Fitting a minibinder to a PIN domain protein

A protein surface that mixes charged, polar and oily groups poses a chemical problem: a binder must repay the cost of displacing water from each group it covers. Here that surface belongs to a PIN domain-containing protein from Geobacteraceae, and the binder has 72 residues. Nothing is measured: all structures and binding effects are computed.

Target: MKLWLLDADVIIKLLEIDVFDKLVDMHDLHVASTVVFEVKHYKRDGRKILVDFRAQYIDSGRVTETFATADEMQEVLKRLPPLRRQSIHAGETESLAVLVRQEELTICTFDSAAIKTLPFLDVTERAVSAERLLRTSGLTLSPGYKLDPRLSEEYFKSNIEQGLREFVYSHSG

Starting binder: MITEQEVYDFFKNEARQFVEFHKKSYTAEEIKEWLKEFLEEDSFRGDKGLEPEVLDTILKRVEAESNEYIDQ

Folding the sequences together gives this model.
């Protein structure tokens, strides 16, 4: 069984395009504890909509909260080049730590900084784009809607390739 | 030791890759808007080794140079 681990930016985008609740009903979704606190609002039709993610999704049992210890997060950061370490935020760091610990999880993220760290953590094959998650879920967007290019499979693969090249270069020698 | 020059070169390279990817599909104005958001999302957390004002200057310089590159 595949367990999906989502970061905050993906959740916010999925809320903005009104597909997140459908995904919640279809899949076993997991989020890192820090991500719960990072999802505060999203925009739809020009309006800011507030989200109490814990009350709406965690306390109701609709989404599973996961945790990483400070030590687990530090072990992830130690495996990253210094400038990459400084380019990911707490939610991404905890999500990556959970991913490394739990082999059954697959992360969905569109943040280029996070995607580029995956080769350093040896988890490149355990990540998917938001576009691929939607396609495997059988979800279609309204006709004429253009998906944010950062959610696309092409953008995801480009960042994977760049992260892989960086990893190889830093370990060649 | 991470230097100011290394931080600048890092962000300049990140911005260049972002612009080159999006040039294939989007207008210059769309790319500039996405780039600004991209550089803000890559804003620093934790130990950066630079004063916040120095970092802000670097990121604004990277954005400005990238906007000029986009217009080429």
């Amino acid at each position: 069984m595949k367990l999906w681990l989502l970061d905050a930016d993906v959740i916010i985008k999925l809320l903005e395009i009104d597909v997140f609740d459908k995904l919640v009903d279809m899949h076993d979704l997991h989020v890192a504890s820090t991500v719960v606190f990072e999802v505060k609002h999203y925009k739809r039709d020009g309006r800011k909509i507030l989200v109490d993610f814990r009350a709406q999704y965690i306390d109701s049992g609709r989404v599973t909260e996961t945790f990483a210890t400070a030590d687990e997060m530090q072990e992830v950061l130690k495996r990253l080049p210094p400038l990459r370490r400084q380019s990911i935020h707490a939610g991404e760091t905890e999500s990556l730590a959970v991913l490394v610990r739990q082999e059954e999880l697959t992360i969905c993220t569109f943040d280029s900084a996070a995607i580029k760290t995956l080769p350093f953590l040896d988890v490149t094959e355990r990540a998917v784009s938001a576009e691929r998650l939607l396609r495997t879920s059988g979800l279609t967007l309204s006709p004429g809607y253009k998906l944010d290019p950062r959610l696309s499979e092409e953008y995801f693969k480009s960042n994977i390739e760049q992260g892989l090249r960086e990893f190889v270069y830093s370990h060649s020698g | 030791m991470i230097t100011e020059q290394e931080v600048y070169d890092f962000f300049k390279n990140e911005a260049r890759q972002f612009v080159e990817f999006h040039k294939k599909s989007y207008t210059a104005e769309e790319i500039k808007e996405w780039l600004k958001e991209f550089l803000e999302e890559d804003s620093f957390r934790g130990d950066k080794g630079l004063e916040p004002e120095v970092l802000d200057t670097i990121l604004k310089r990277v954005e400005a140079e990238s906007n000029e590159y986009i217009d080429q």

Each design is compared with the reference, the best binder so far. Swaps are always in the binder, and the residues they contact are the target's. The first reference is the starting binder, which has no reliable placement on the target.

Problem: What does Gln17→Thr + Phe21→His do in the first helix?

Solution: The pair is predicted to weaken binding. Both side chains shrink, but neither binder docks convincingly, so contacts cannot say why.

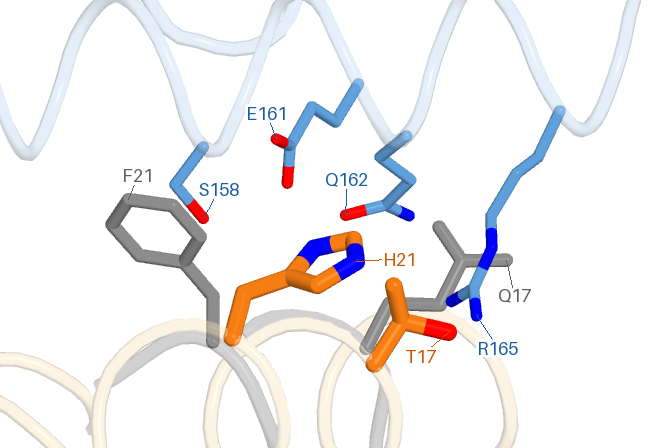
Gln17→Thr + Phe21→His near target Ser158 and Gln162, with the old binder overlaid on the new pose, old side chains gray, new ones orange and target residues blue. The close-ups each come from a single predicted structure, whose polar contacts are dashed; a bond that most other predictions lack is treated as absent in the text.

Problem: How does Phe21→Tyr + Glu41→Tyr fare, with a tyrosine in each of the first two helices?

Solution: Predicted binding weakens. The placement stays too uncertain to blame either tyrosine.

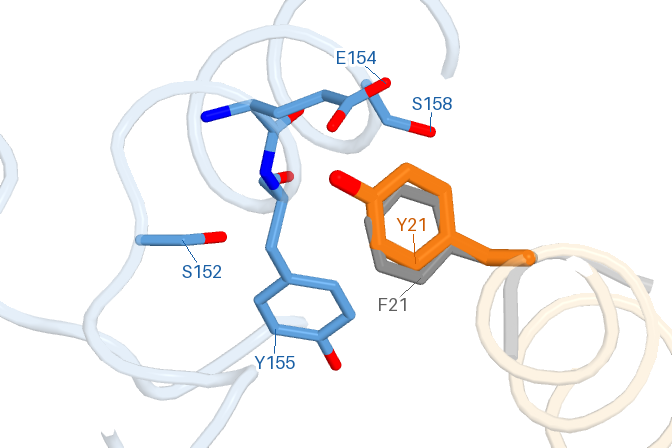
Phe21→Tyr with target Glu154, Tyr155 and Ser158.

Problem: What about Phe10→Trp + Tyr26→Phe, in the first helix and the following loop?

Solution: Binding is predicted to weaken. One ring grows and another loses its hydroxyl, with no trustworthy contacts to interpret.

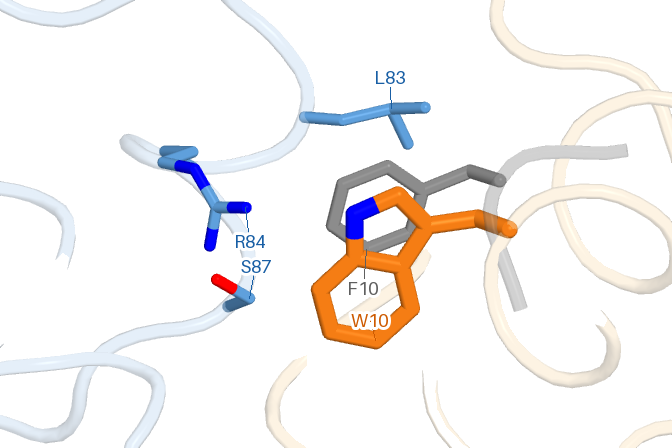
Phe10→Trp with target Leu83, Arg84 and Ser87.

Problem: What happens when Glu14→Tyr + Asp42→His removes two acids?

Solution: This design is predicted to weaken binding, and its uncertain position offers no explanation.

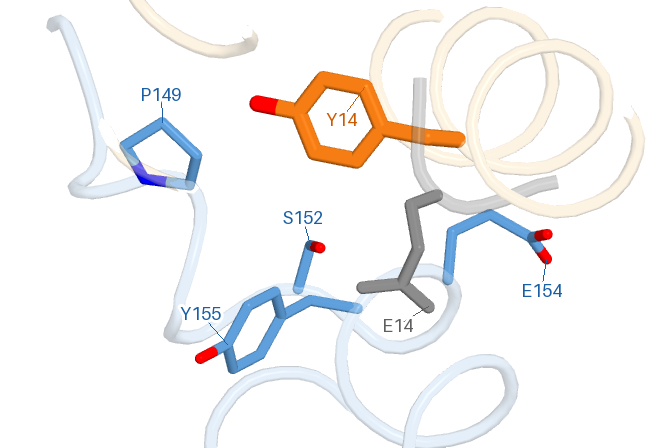
Glu14→Tyr near target Pro149 and Tyr155, with the old binder overlaid on the new pose.

Problem: What comes of Glu14→Pro + Glu37→Gln + Lys48→Glu?

Solution: The prediction is weaker binding. Proline may disturb the first helix, but there is no dependable complex to check. The starting binder remains the reference.

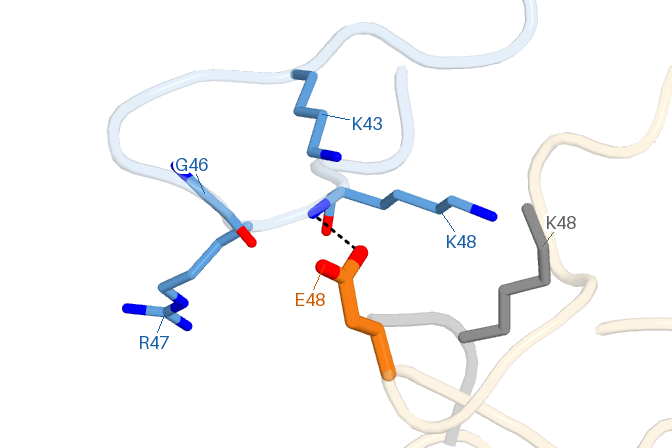
Lys48→Glu near target Lys43 and Arg47, with the old binder overlaid on the new pose.

Problem: What does Asp42→Tyr do in the loop after the second helix?

Solution: It is predicted to strengthen binding greatly. A credible complex appears, with Tyr42 resting against the target's Ser87 and Ala113. The ring probably supplies packing that aspartate cannot, while removing a negative charge near target Asp111. Histidine also removes that charge, but its effect is entangled with Glu14→Tyr. This design becomes the reference.

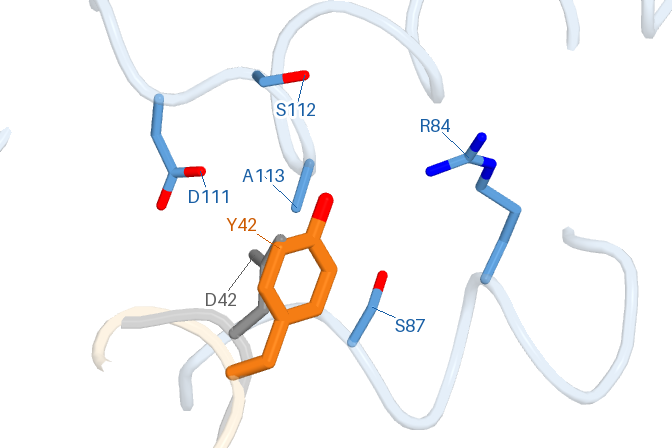
Asp42→Tyr with target Ser87, Asp111 and Ala113.

Problem: How does Glu20→Asp + Arg45→Lys compare, keeping both charges?

Solution: Predicted binding is essentially unchanged. Position 20, in the first helix, makes no lasting contact either way. In the loop, Arg45 hydrogen-bonds to the backbone of target Ile88, whereas lysine only grazes Gln86. New packing by binder Phe44 on target Ser87 may compensate. The reference stays.

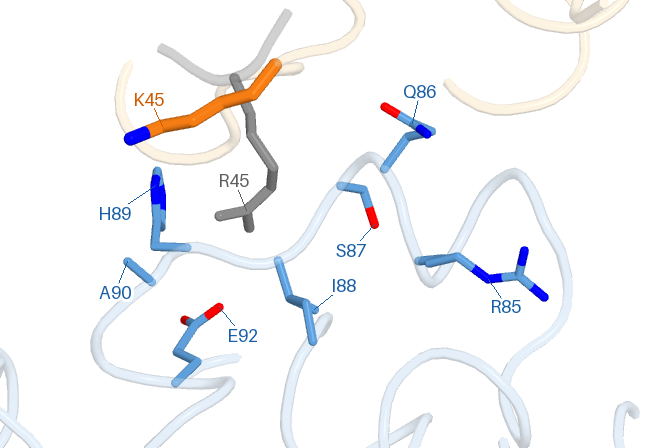
Arg45→Lys with target Gln86, Ile88 and His89.

Problem: What does Gln17→Glu + His22→Phe bring to the first helix?

Solution: Together they are predicted to strengthen binding. Glu17 trades glutamine's hydrogen bonds to target Lys116 and Gln162 for a salt bridge with Lys116, still leaning on Gln162. Phe22 keeps histidine's contacts with Pro149 and Tyr155 and adds Arg150, which binder Trp34 now also touches. Charge pairing and oilier packing plausibly outweigh binder Glu41's lost bonds to target His89 and Arg150, though neither swap can claim the credit alone. Both enter the reference.

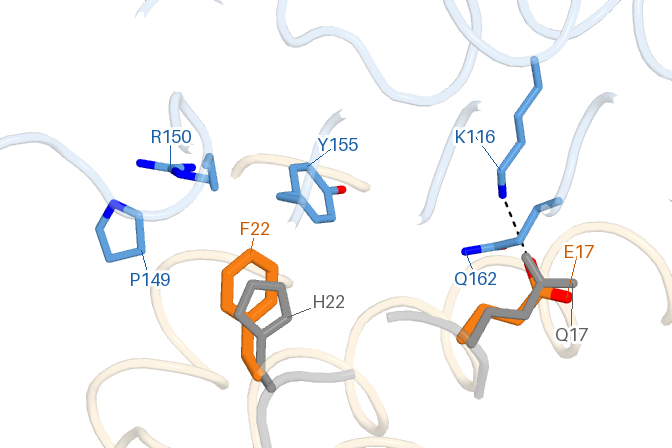
Gln17→Glu + His22→Phe with target Lys116, Pro149, Arg150, Tyr155 and Gln162.

Problem: What follows when Phe18→Ala + Phe22→Ile + Phe38→Asp replaces three rings?

Solution: Binding is predicted to weaken sharply. Ala18 loses the target's Arg150 and Tyr155, and Ile22 retains only Tyr155. In the second helix, Asp38 leaves Ser112 and merely brushes Arg150. Lost hydrophobic packing is the likely cost.

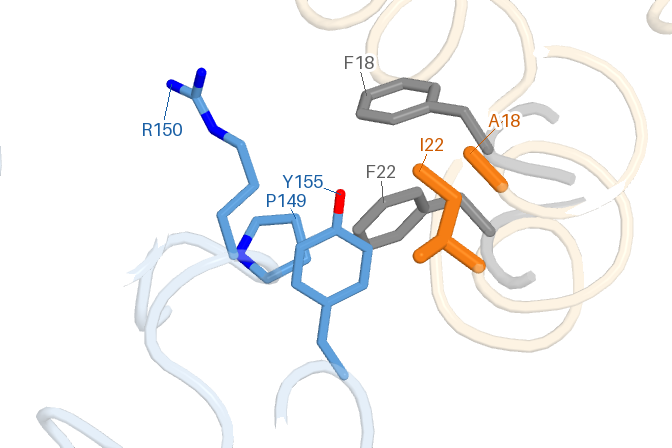
Phe18→Ala + Phe22→Ile with target Pro149, Arg150 and Tyr155.

Problem: How does the target respond to Glu17→Lys + Phe22→Leu + Glu37→Arg?

Solution: The trio is predicted to weaken binding greatly, and the binder shifts. Salt bridges to target Lys116 and Arg150 give way to like-charge encounters for Lys17 and second-helix Arg37, which also approaches Lys13. Leu22 holds only Pro149. Repulsion and reduced packing probably outweigh Arg37's new bridge to target Glu16.

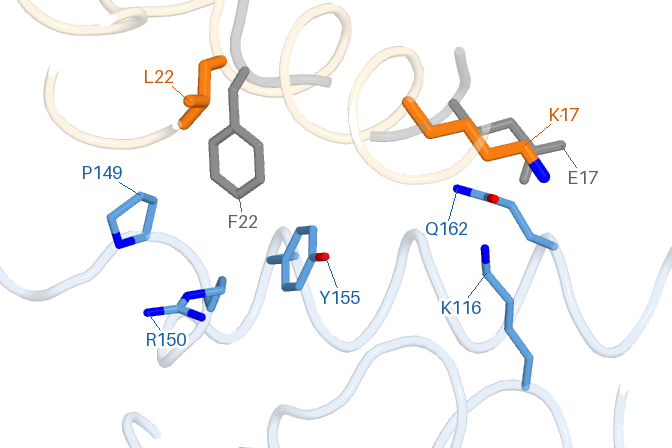
Glu17→Lys + Phe22→Leu with target Lys116, Pro149, Arg150 and Tyr155.

Problem: What does Arg45→Lys do by itself?

Solution: It leaves predicted binding about level. Arginine lies against target His89 in this reference, while lysine just skims Gln86, so that contact seems to contribute little. Arg45 stays.

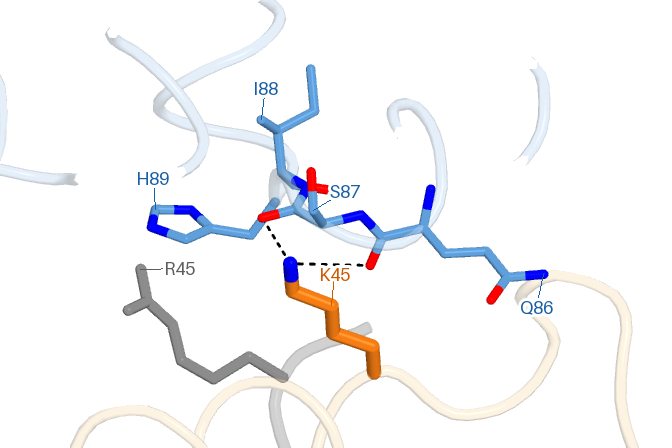
Arg45→Lys near target Gln86 and His89, with the old binder overlaid on the new pose.

Problem: What is the effect of Phe18→Met + Trp34→Asp, on the first and second helices?

Solution: Much weaker binding is predicted. The two rings together cover target Pro149, Arg150 and Tyr155, and neither replacement keeps a stable contact. The binder moves, and its Glu37 loses the bridge to Arg150. This patch appears to prefer broad, flat side chains.

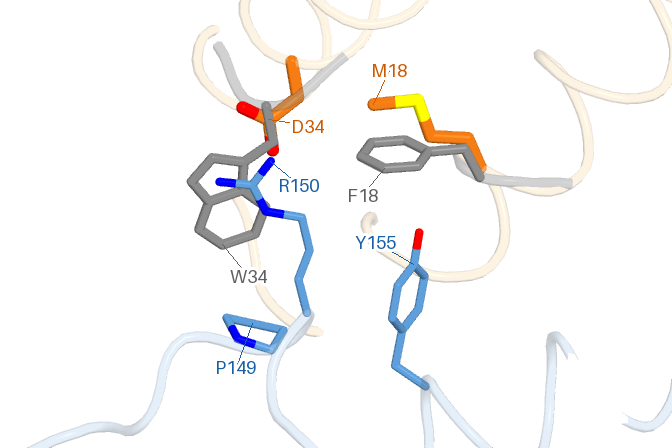
Phe18→Met + Trp34→Asp with target Pro149, Arg150 and Tyr155.

Problem: Where does Phe10→Trp + Glu17→Asp + Lys24→Met lead, all in the first helix?

Solution: These swaps are predicted to weaken binding. Trp10 keeps phenylalanine's partners, target Leu83, Arg84 and Ser87, and Met24 gives up only a glancing touch on Glu154. Asp17 still meets Gln162 but loses the Lys116 salt bridge, making its shorter reach a plausible cause.

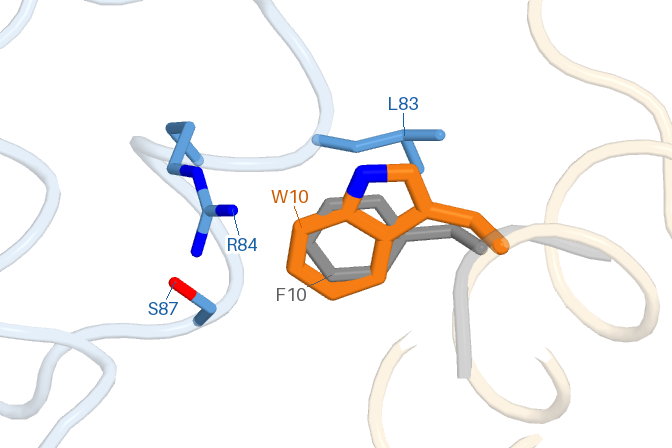
Phe10→Trp with target Leu83, Arg84 and Ser87.

Problem: How does Phe10→Ile + Phe21→Leu + Phe38→Tyr perform?

Solution: Predicted binding weakens substantially. Ile10 retains only target Leu83, Leu21 keeps Glu154, Tyr155 and Ser158, and Tyr38 moves from Ser112 to Arg150. The binder shifts, and its Phe22 and Trp34 both lose Arg150, so the damage may extend beyond the swapped positions.

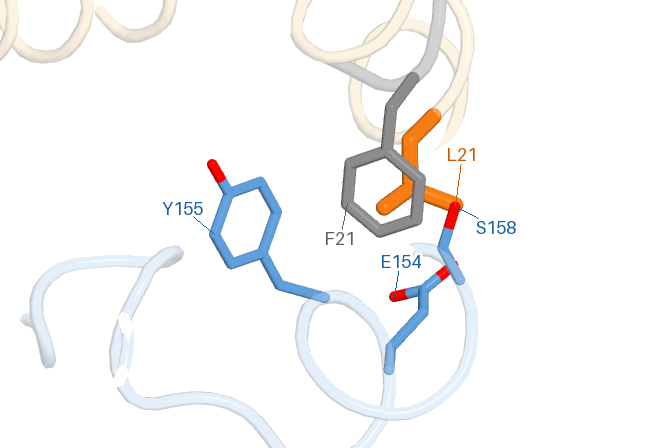
Phe21→Leu with target Glu154, Tyr155 and Ser158.

Problem: What happens with Phe18→Tyr + Phe22→His, which keeps a ring at both positions?

Solution: The pair is predicted to weaken binding markedly. Both lose target Arg150, and Tyr18 scarcely reaches Tyr155, although His22 holds Pro149 and Tyr155. New salt bridges elsewhere do not make up the difference. These more polar rings seem less suited to the patch.

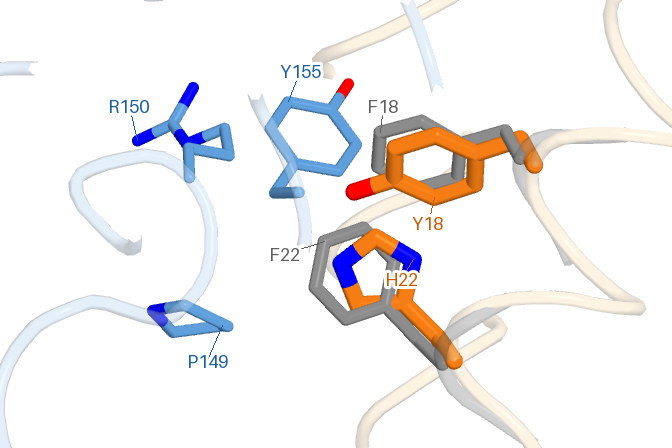
Phe18→Tyr + Phe22→His with target Pro149, Arg150 and Tyr155.

Problem: What does Phe22→Leu do alone?

Solution: Binding is predicted to weaken. Leucine keeps target Pro149 but loses Arg150 and Tyr155, while binder Phe21 loses Ser158 and binder Trp34 loses Arg150. This single swap suggests that the ring's size and shape matter beyond its oiliness.

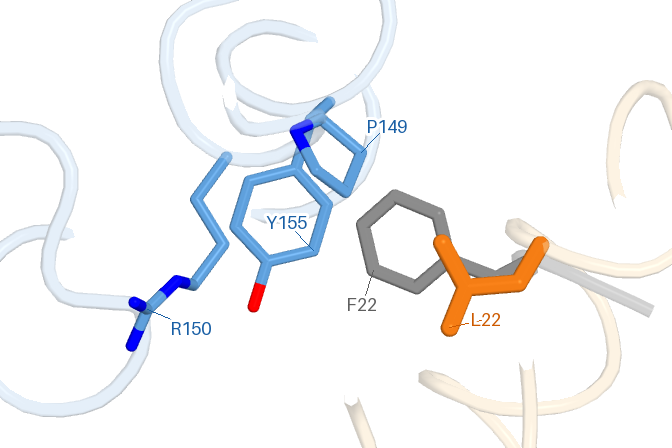
Phe22→Leu with target Pro149, Arg150 and Tyr155.

Problem: What results from Ser25→Lys + Phe38→Leu + Tyr42→Arg?

Solution: The combination is predicted to strengthen binding. Arg42 exchanges tyrosine's packing for a salt bridge to target Asp111 and a hydrogen bond to Ser112. Leu38 touches Ser112 more lightly than phenylalanine does, and first-helix position 25 makes no lasting contact before or after. The new charge pair is the likeliest reason, though it is not tested alone. All three join the reference.

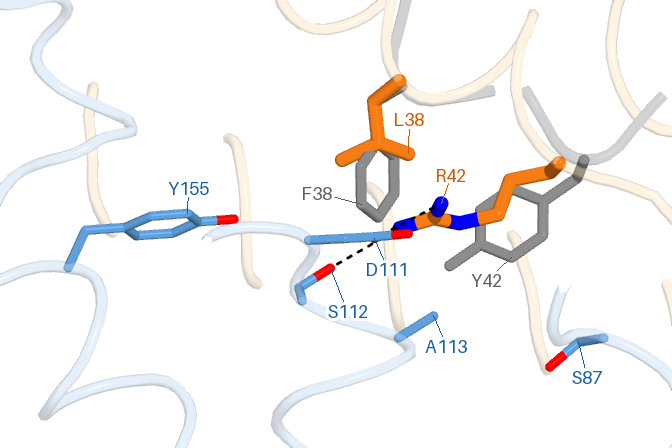
Phe38→Leu + Tyr42→Arg with target Ser87, Asp111, Ser112 and Ala113.

Problem: What does Phe10→Trp + Glu41→Asp do to this reference?

Solution: It is predicted to weaken binding severely, and the complex is no longer reliable. In the reference, Phe10 packs against target Leu83, Arg84 and Ser87, while Glu41 sits near the like-charged Asp9 and Asp111. Trp10 fits in an earlier complex, which casts suspicion on Asp41, but the contacts cannot settle it.

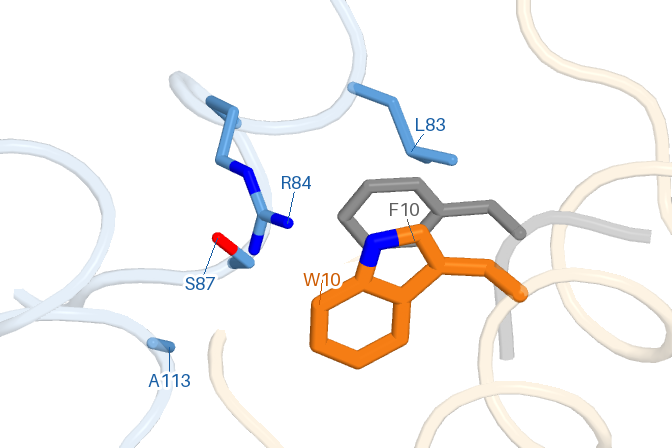
Phe10→Trp with target Leu83, Arg84 and Ser87.

The best design overall carries Gln17→Glu + His22→Phe + Ser25→Lys + Phe38→Leu + Asp42→Arg. It has a confidently modelled interface and is predicted to bind far more strongly than the starting binder.

Final binder: MITEQEVYDFFKNEAREFVEFFKKKYTAEEIKEWLKELLEERSFRGDKGLEPEVLDTILKRVEAESNEYIDQ

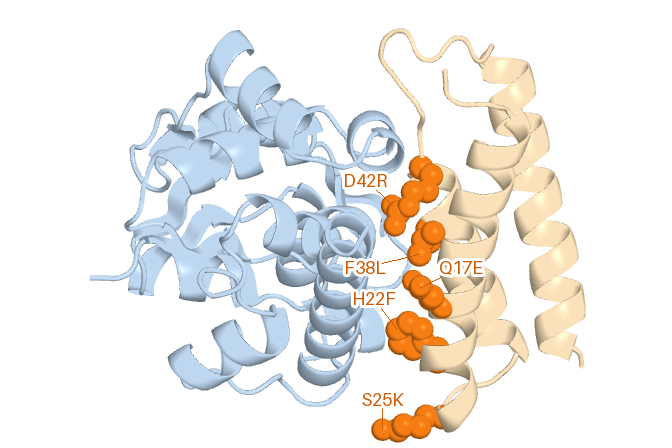
The final complex, with the target pale blue, the binder pale orange and side chains that differ from the start as orange spheres.

The predictions favor an aromatic cluster of binder Phe18, Phe21, Phe22 and Trp34 over the target's Pro149, Arg150 and Tyr155, with the most direct evidence for Phe22. Binder Phe10 and Phe44 cover a second patch around target Leu83 and Ser87.

Around these rings, they favor complementary charges: glutamate at binder positions 14, 17 and 37, facing target Arg84, Lys116 and Arg150, and arginine at 42, facing target Asp111. Tyrosine also serves at 42, while 45 tolerates arginine or lysine in the backgrounds tested.

They argue against aspartate at 42 and leucine at 22. On evidence from combined swaps, they also disfavor smaller or more polar side chains in the aromatic cluster, positive charges at 17 and 37, and shorter acids at 17 and 41.